# Minibinder variants against a GNAT family N-acetyltransferase

The target is a GNAT family N-acetyltransferase from Bacillaceae.

Target sequence: MKFIFLDFDVIKGEEIDLHLMKTVPGNKDKNWVPAYHFNISLSGLSKPIGKIDIRIGYNENLYYGGHIGYSVNEQYRGNHYAAKAVWLLRKVAHAHEMEKLFITCNPDNIASRKTCEYVGANLLEIVDVPKENEMYQRGEKEKCIYEWVCT

Starting binder sequence: GLTEEERLEQKSEARNQVQLARMKELVEEYRELDPENAEAYDEFIAVIEAAQSGEASYQEVDDAKDEADDILFAAPQTEIASAFDYIIRFDFN

All structures and binding outcomes here are computed predictions, not measurements.

## Asp91Ser

The Asp91Ser design is predicted to bind about as well as the starting binder, which remains the reference, meaning the best design so far. In the binder's C-terminal loop, Asp91 hydrogen-bonds to target Asn109, whereas the shorter serine finds no lasting partner. That bond appears dispensable, although rearranged contacts at binder Asp85 and Arg89 may compensate for it.

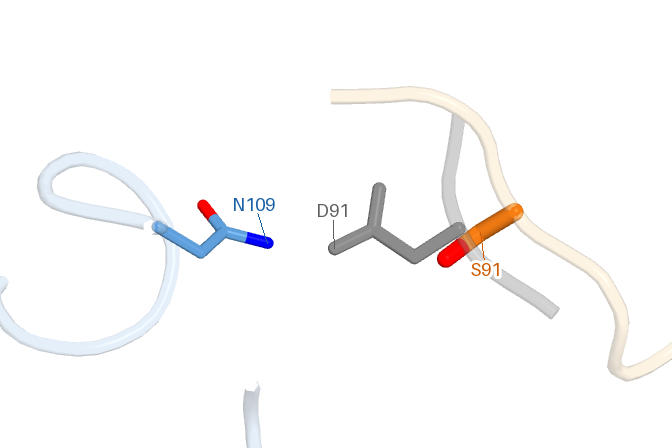
Asp91Ser beside target Asn109, with the old side chain in gray, the new one in orange and the target residue in blue. Throughout, dashed lines are the polar contacts of just the one model drawn; only those that persist from model to model count as bonds in the text.

## Glu79Asn and Phe90Gln

Glu79Asn with Phe90Gln is a probable impairment of predicted binding. On binder helix 4, Glu79 forms a salt bridge with target Lys30, while asparagine hydrogen-bonds to target Asn27 instead. Binder Phe90 only grazes target Arg138 and Glu140, and glutamine in its place hydrogen-bonds to Glu140. The new bonds may not repay the loss of a charge pair and an aromatic ring. Neither edit is kept.

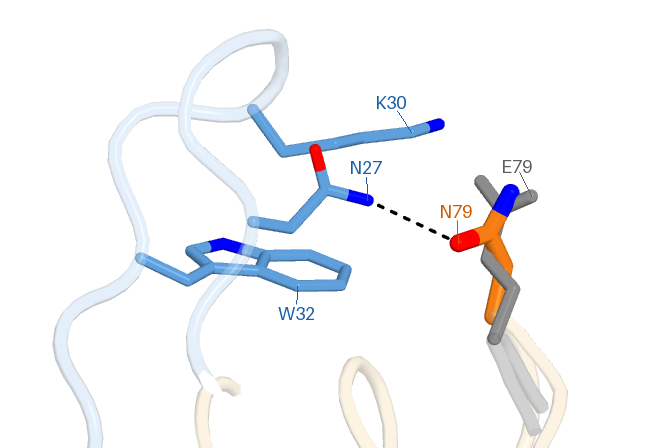
Glu79Asn with target Asn27, Lys30 and Trp32.

## Ser12Tyr and Ala83Phe

Ser12Tyr and Ala83Phe leave the modelled strength of the interaction about the same. On binder helix 1, Ser12 scarcely reaches target Asp108, but tyrosine lies against target Asp108 and Asn109 and hydrogen-bonds to the backbone of Asp108 and Ile110. On helix 4, Ala83 rests on target Trp32, while phenylalanine holds no stable contact. The pose shifts, and binder Tyr86 also leaves Trp32. Gains and losses may cancel, and the reference stays.

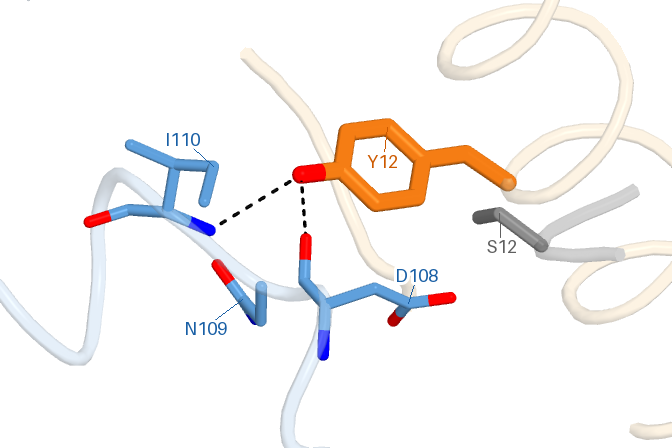
Ser12Tyr with target Asp108, Asn109 and Ile110.

## Gln19Ala

With Gln19Ala, predicted association with the target improves. On binder helix 1, Gln19 leans on target Arg138 and hydrogen-bonds to target Glu140. Alanine gives up these contacts, and its backbone hydrogen-bonds to the backbone of Arg138. A small side chain that favors helices plausibly lets this stretch settle against the target. This design becomes the reference.

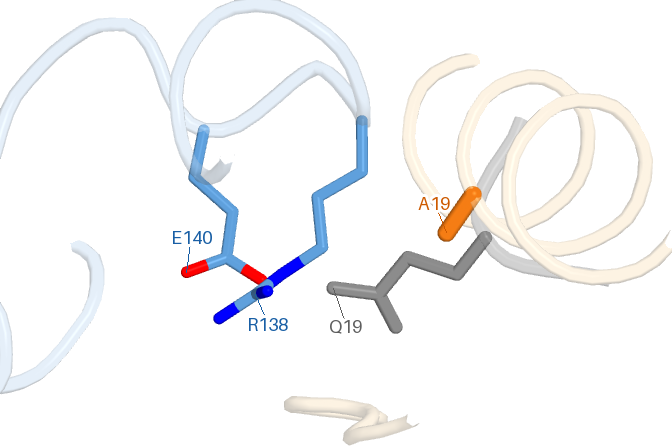
Gln19Ala with target Arg138 and Glu140.

## Phe73Leu and Asn93Gln

For Phe73Leu with Asn93Gln, the computed verdict is a less stable complex. On binder helix 3, Phe73 covers target Val24, whereas leucine sits against target Lys22. The binder's last residue, Asn93, hydrogen-bonds to the backbone of target Asp108 and rests on Asn109, but the longer glutamine only brushes Asn109. Either loss could be responsible, and both edits are dropped.

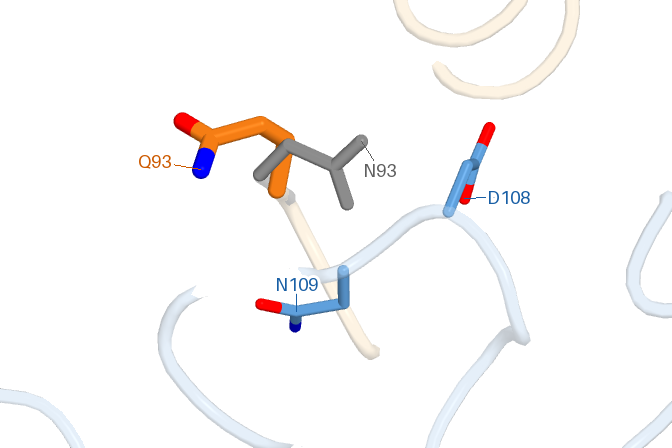
Asn93Gln with target Asp108 and Asn109.

## Arg22Ile and Phe73Arg

With Arg22Ile and Phe73Arg, predicted binding deteriorates sharply against the reference, which stands. Arg22, on binder helix 1, forms a salt bridge with target Glu134 and lies along Gln137 and Arg138, while binder Phe73 covers target Val24. The variant cannot be placed reliably on the target, so its contacts are unknown. Removing a paired charge and putting a new charge beside a hydrophobic residue are both plausible causes.

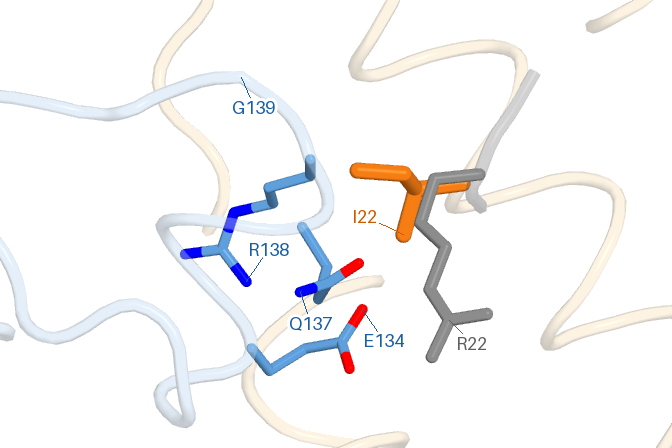
Arg22Ile, with the variant laid onto the reference pose, beside target Glu134, Gln137, Arg138 and Gly139.

## Ser82Val and Phe92Tyr

The design with Ser82Val and Phe92Tyr is predicted to have much lower affinity and is set aside. Both original residues touch the target only lightly. Valine on binder helix 4 now presses on target Trp32, and tyrosine in the terminal loop lies against target Ser71 and Arg77. Elsewhere, binder Phe73, Asp85 and Ile87 lose their contacts with target Val24, Lys22 and Trp32, respectively. The added bulk may gain local contact at the expense of the wider fit.

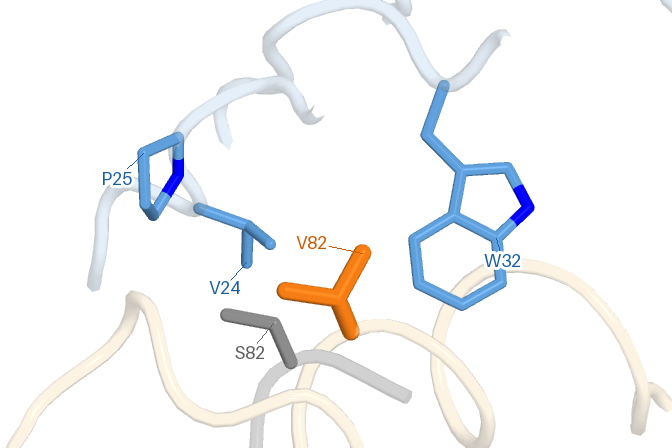
Ser82Val with target Val24, Pro25 and Trp32.

## Tyr86Asn

Tyr86Asn is a likely setback for modelled binding. On binder helix 4, the tyrosine lies against both Trp32 and Arg55 of the target, while asparagine keeps only Trp32. A broad aromatic ring suits the flat faces of tryptophan and arginine, and a small amide probably cannot span the two. The reference keeps Tyr86.

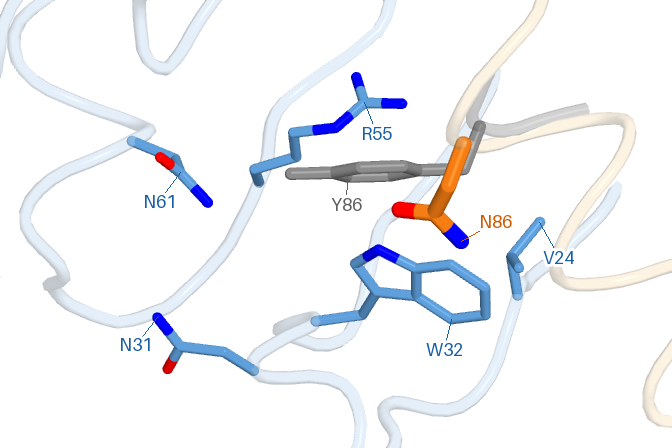
Tyr86Asn with target residues including Val24, Trp32 and Arg55.

## Gln59Glu

Gln59Glu undermines the predicted interaction and is not kept. On binder helix 3, Gln59 sits at the edge of target Asn73, Glu74 and Arg77. Glutamate rests on Asn73 but brings its negative charge close to Glu74. Since the two side chains are nearly the same shape, uncompensated repulsion is the likeliest explanation.

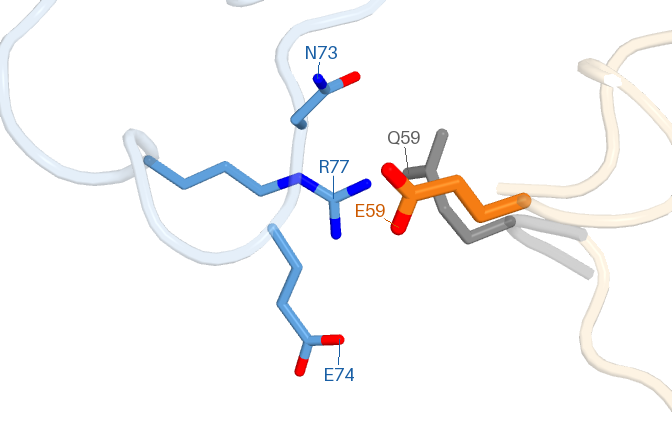
Gln59Glu with target Asn73, Glu74 and Arg77.

## Arg15Gly

With Arg15Gly, computed association deteriorates greatly. From binder helix 1, Arg15 forms a salt bridge with target Asp108 and stretches across target Asn106, Gly139 and Glu140. Glycine makes only glancing contact with target Arg138 and may also loosen the helix. New hydrogen bonds from binder Ser12 and Gln59 apparently cannot replace the arginine's charge and reach, so Arg15 stays.

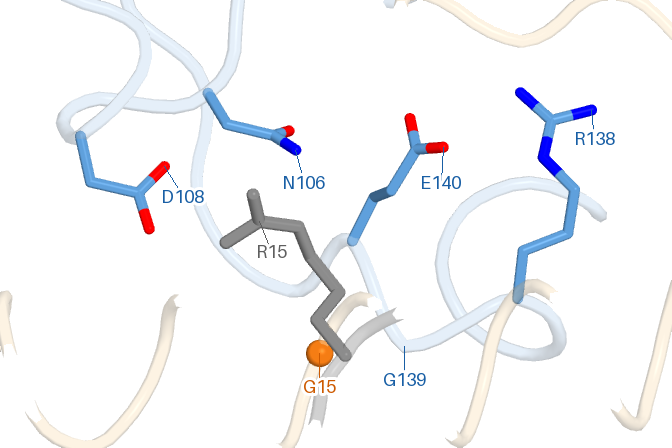
Arg15Gly with target Asn106, Asp108, Arg138, Gly139 and Glu140.

## Arg22Tyr and Asn93Glu

Arg22Tyr with Asn93Glu is predicted to destabilize binding. Tyrosine preserves the binder's packing against target Gln137 and Arg138, but offers Glu134 a hydrogen bond in place of a salt bridge. Glutamate at the binder's end loses the backbone bond to target Asp108 and barely engages this region. Both edits make the binder less positive near acidic target residues, which may explain the result. Neither carries forward.

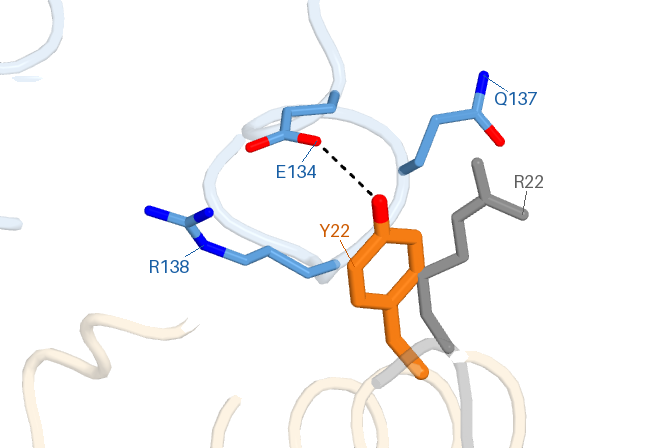
Arg22Tyr with target Glu134, Gln137 and Arg138.

## Tyr30Lys and Ile71Ala

With Tyr30Lys and Ile71Ala, expected binding falls below the reference, which is retained. These positions, on binder helices 1 and 3, have no persistent target contact before or after, so direct contacts do not explain the result. Removing large hydrophobic side chains may disturb the binder's own packing. That would fit binder Phe73 leaving target Val24 and binder Asp85 leaving target Lys22.

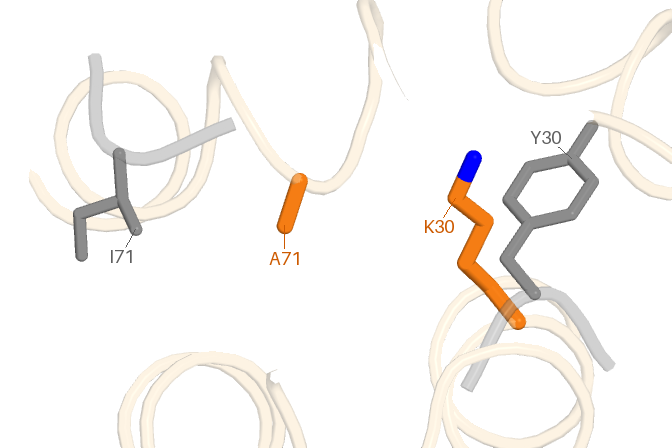
Tyr30Lys and Ile71Ala, with no target residue near enough to be drawn.

## Asp69Gln and Pro76Gly

The design with Asp69Gln and Pro76Gly is predicted to have higher affinity. On binder helix 3, glutamine replaces the salt bridge from Asp69 to target Lys22 with a hydrogen bond. Lys22 now pairs with binder Asp66 and Asp70 and releases Asp85, while binder Asp63 gains a salt bridge to target Lys51.

Binder position 76 lies in a loop and has no stable target contact in either form. Glycine's flexibility may help the acidic helix face the lysines, but the effects of the two edits cannot be separated. Both join Gln19Ala in the reference.

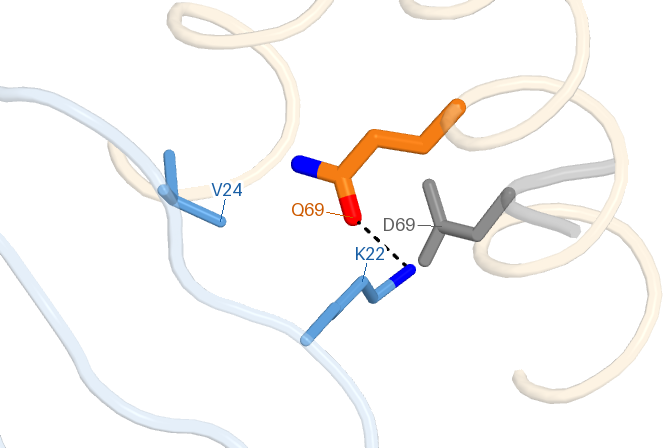
Asp69Gln with target Lys22 and Val24.

## Asp62Asn and Asp85Phe

Asp62Asn with Asp85Phe is a probable loss for computed binding. On binder helix 3, neutral asparagine gives up the salt bridge to target Lys51. On helix 4, Asp85 touches target Val24, hydrogen-bonds to His37 and bonds through its backbone to Arg55. Phenylalanine instead lies against target Ala35, His37, Asp53 and Arg55. Packing may be a poor substitute for polar bonds on this charged surface, and the reference is unchanged.

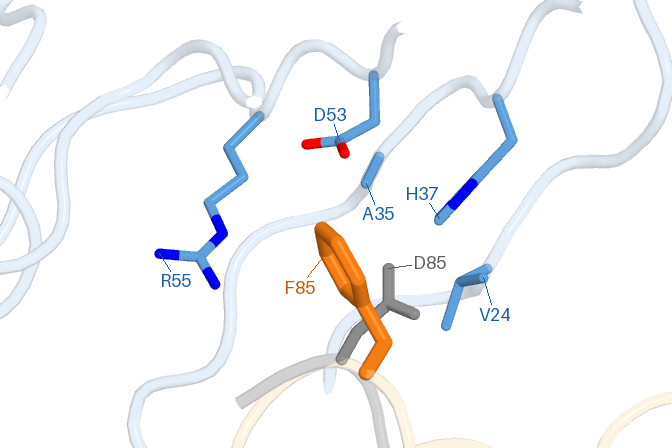
Asp85Phe with target Val24, Ala35, His37, Asp53 and Arg55.

## Ile87Leu and Ile88Ala

Ile87Leu and Ile88Ala together reinforce the modelled interaction. In the binder's terminal loop, Ile87 contacts target Trp32 and Glu134 and bonds through its backbone to Arg138, while Ile88 has no regular partner. Both replacements only skim Arg138, so local contacts do not explain the gain.

Elsewhere, binder Tyr86 gains a backbone bond to target Arg138 as binder Arg89 loses its own, and binder Lys11 reaches target Asp108. Removing the beta-branched side chains may let the loop sit with less strain. Both edits enter the reference.

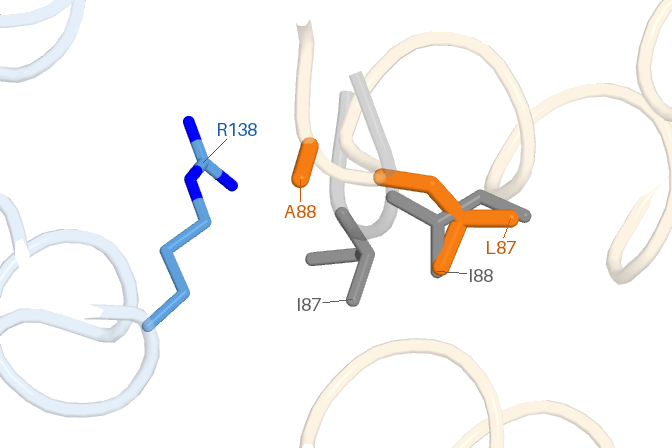
Ile87Leu and Ile88Ala beside target Arg138, with the old binder laid onto the new pose.

## Leu26Tyr and Arg89Gln

With Leu26Tyr and Arg89Gln, predicted association weakens. On binder helix 1, Leu26 hardly reaches target Glu134, whereas tyrosine rests on it and forms a hydrogen bond. In the terminal loop, Arg89 forms a salt bridge with target Asp53 and touches Gly69, despite the nearby positive charge of target Arg55. Glutamine trades these contacts for a hydrogen bond to Arg55. The lost salt bridge is a plausible cost, though neither edit is tested alone, and neither is kept.

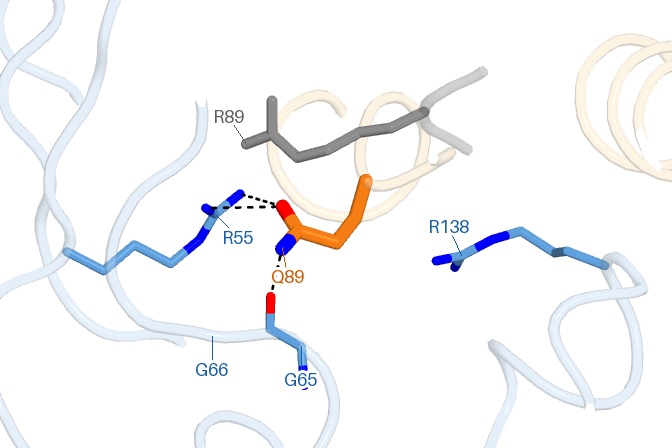
Arg89Gln beside target Arg55, Gly65, Gly66 and Arg138, with the old binder laid onto the new pose.

## Leu26His

For Leu26His, the computed verdict is neutral for binding. Like tyrosine, histidine lies against target Glu134 and hydrogen-bonds to it. Binder Ala88 gains contact with target Arg138, while binder Lys11 leaves target Asp108. An extra bond to Glu134 seems to add little, perhaps because binder Arg22 already pairs with it. The reference keeps Leu26.

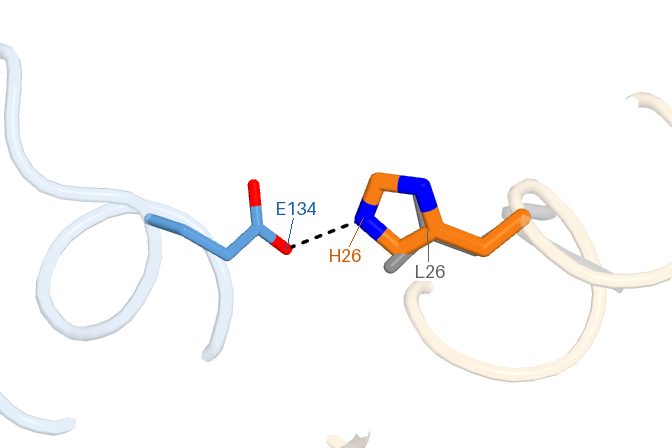
Leu26His with target Glu134.

## Gln59Glu, revisited

With Gln59Glu on the current reference, predicted binding holds steady. Glutamate keeps the contact that binder Gln59 makes with target Asn73, hydrogen-bonds to the backbone of target Glu74 and forms a salt bridge with target Arg77. That pairing, absent when the same edit ranks lower on the earlier reference, may offset the cost of a negative charge in this region. The edit is not adopted.

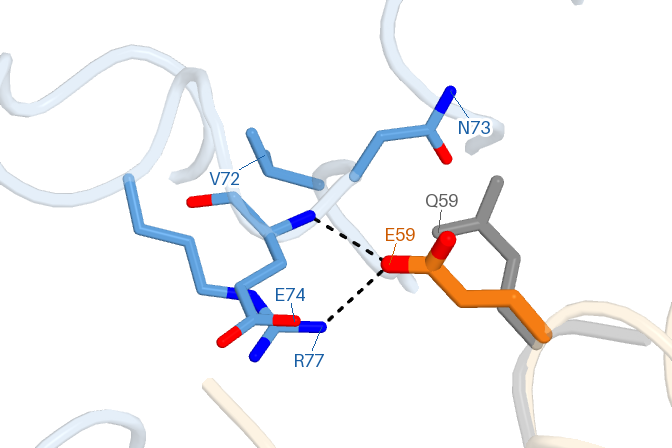
Gln59Glu with target Val72, Asn73, Glu74 and Arg77.

## The final design and what the target favors

The best design carries Gln19Ala, Asp69Gln, Pro76Gly, Ile87Leu and Ile88Ala. It ranks far above the start in predicted binding, and its interface is modelled with confidence.

Final binder sequence: GLTEEERLEQKSEARNQVALARMKELVEEYRELDPENAEAYDEFIAVIEAAQSGEASYQEVDDAKDEAQDILFAAGQTEIASAFDYLARFDFN

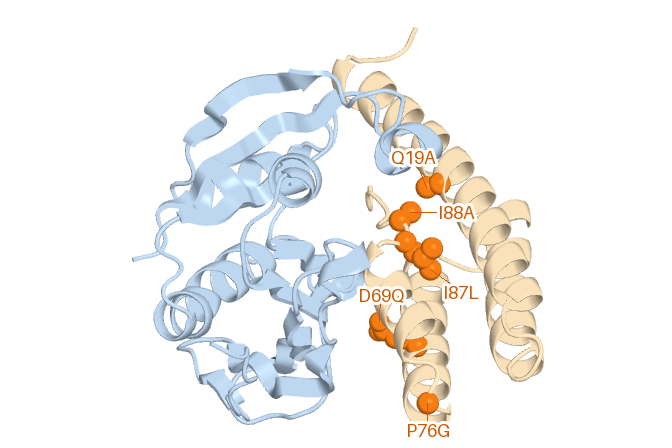
The whole final complex, with the target in pale blue, the binder in pale orange and the side chains that differ from the start as orange spheres.

On binder helix 1, the predictions favor long, positive side chains at positions 15 and 22, paired with target Asp108 and Glu134. The evidence is clearest for Arg15, since Arg22 changes only alongside other residues. Between them, a small alanine at position 19 is preferred to glutamine. On helix 3, they favor an acidic face of Asp62, Asp63, Asp66 and Asp70 toward target Lys22 and Lys51, with binder Phe73 over target Val24.

On helix 4, the favored arrangement has small residues at 82 and 83 beside target Trp32, aspartate at 85 bonded to target His37, and an aromatic ring at 86 against target Trp32 and Arg55. In the terminal loop, binder Arg89 pairs with target Asp53. Binder Gln69 with Gly76, and Leu87 with Ala88, are supported only as pairs.

The predictions argue against shrinking binder Arg15 or Tyr86, placing an unpaired negative charge by target Glu74, enlarging binder positions 82 and 92 together, or stripping out both Tyr30 and Ile71 from the binder. New contacts alone are a poor guide, since several designs that add them rank the same or lower.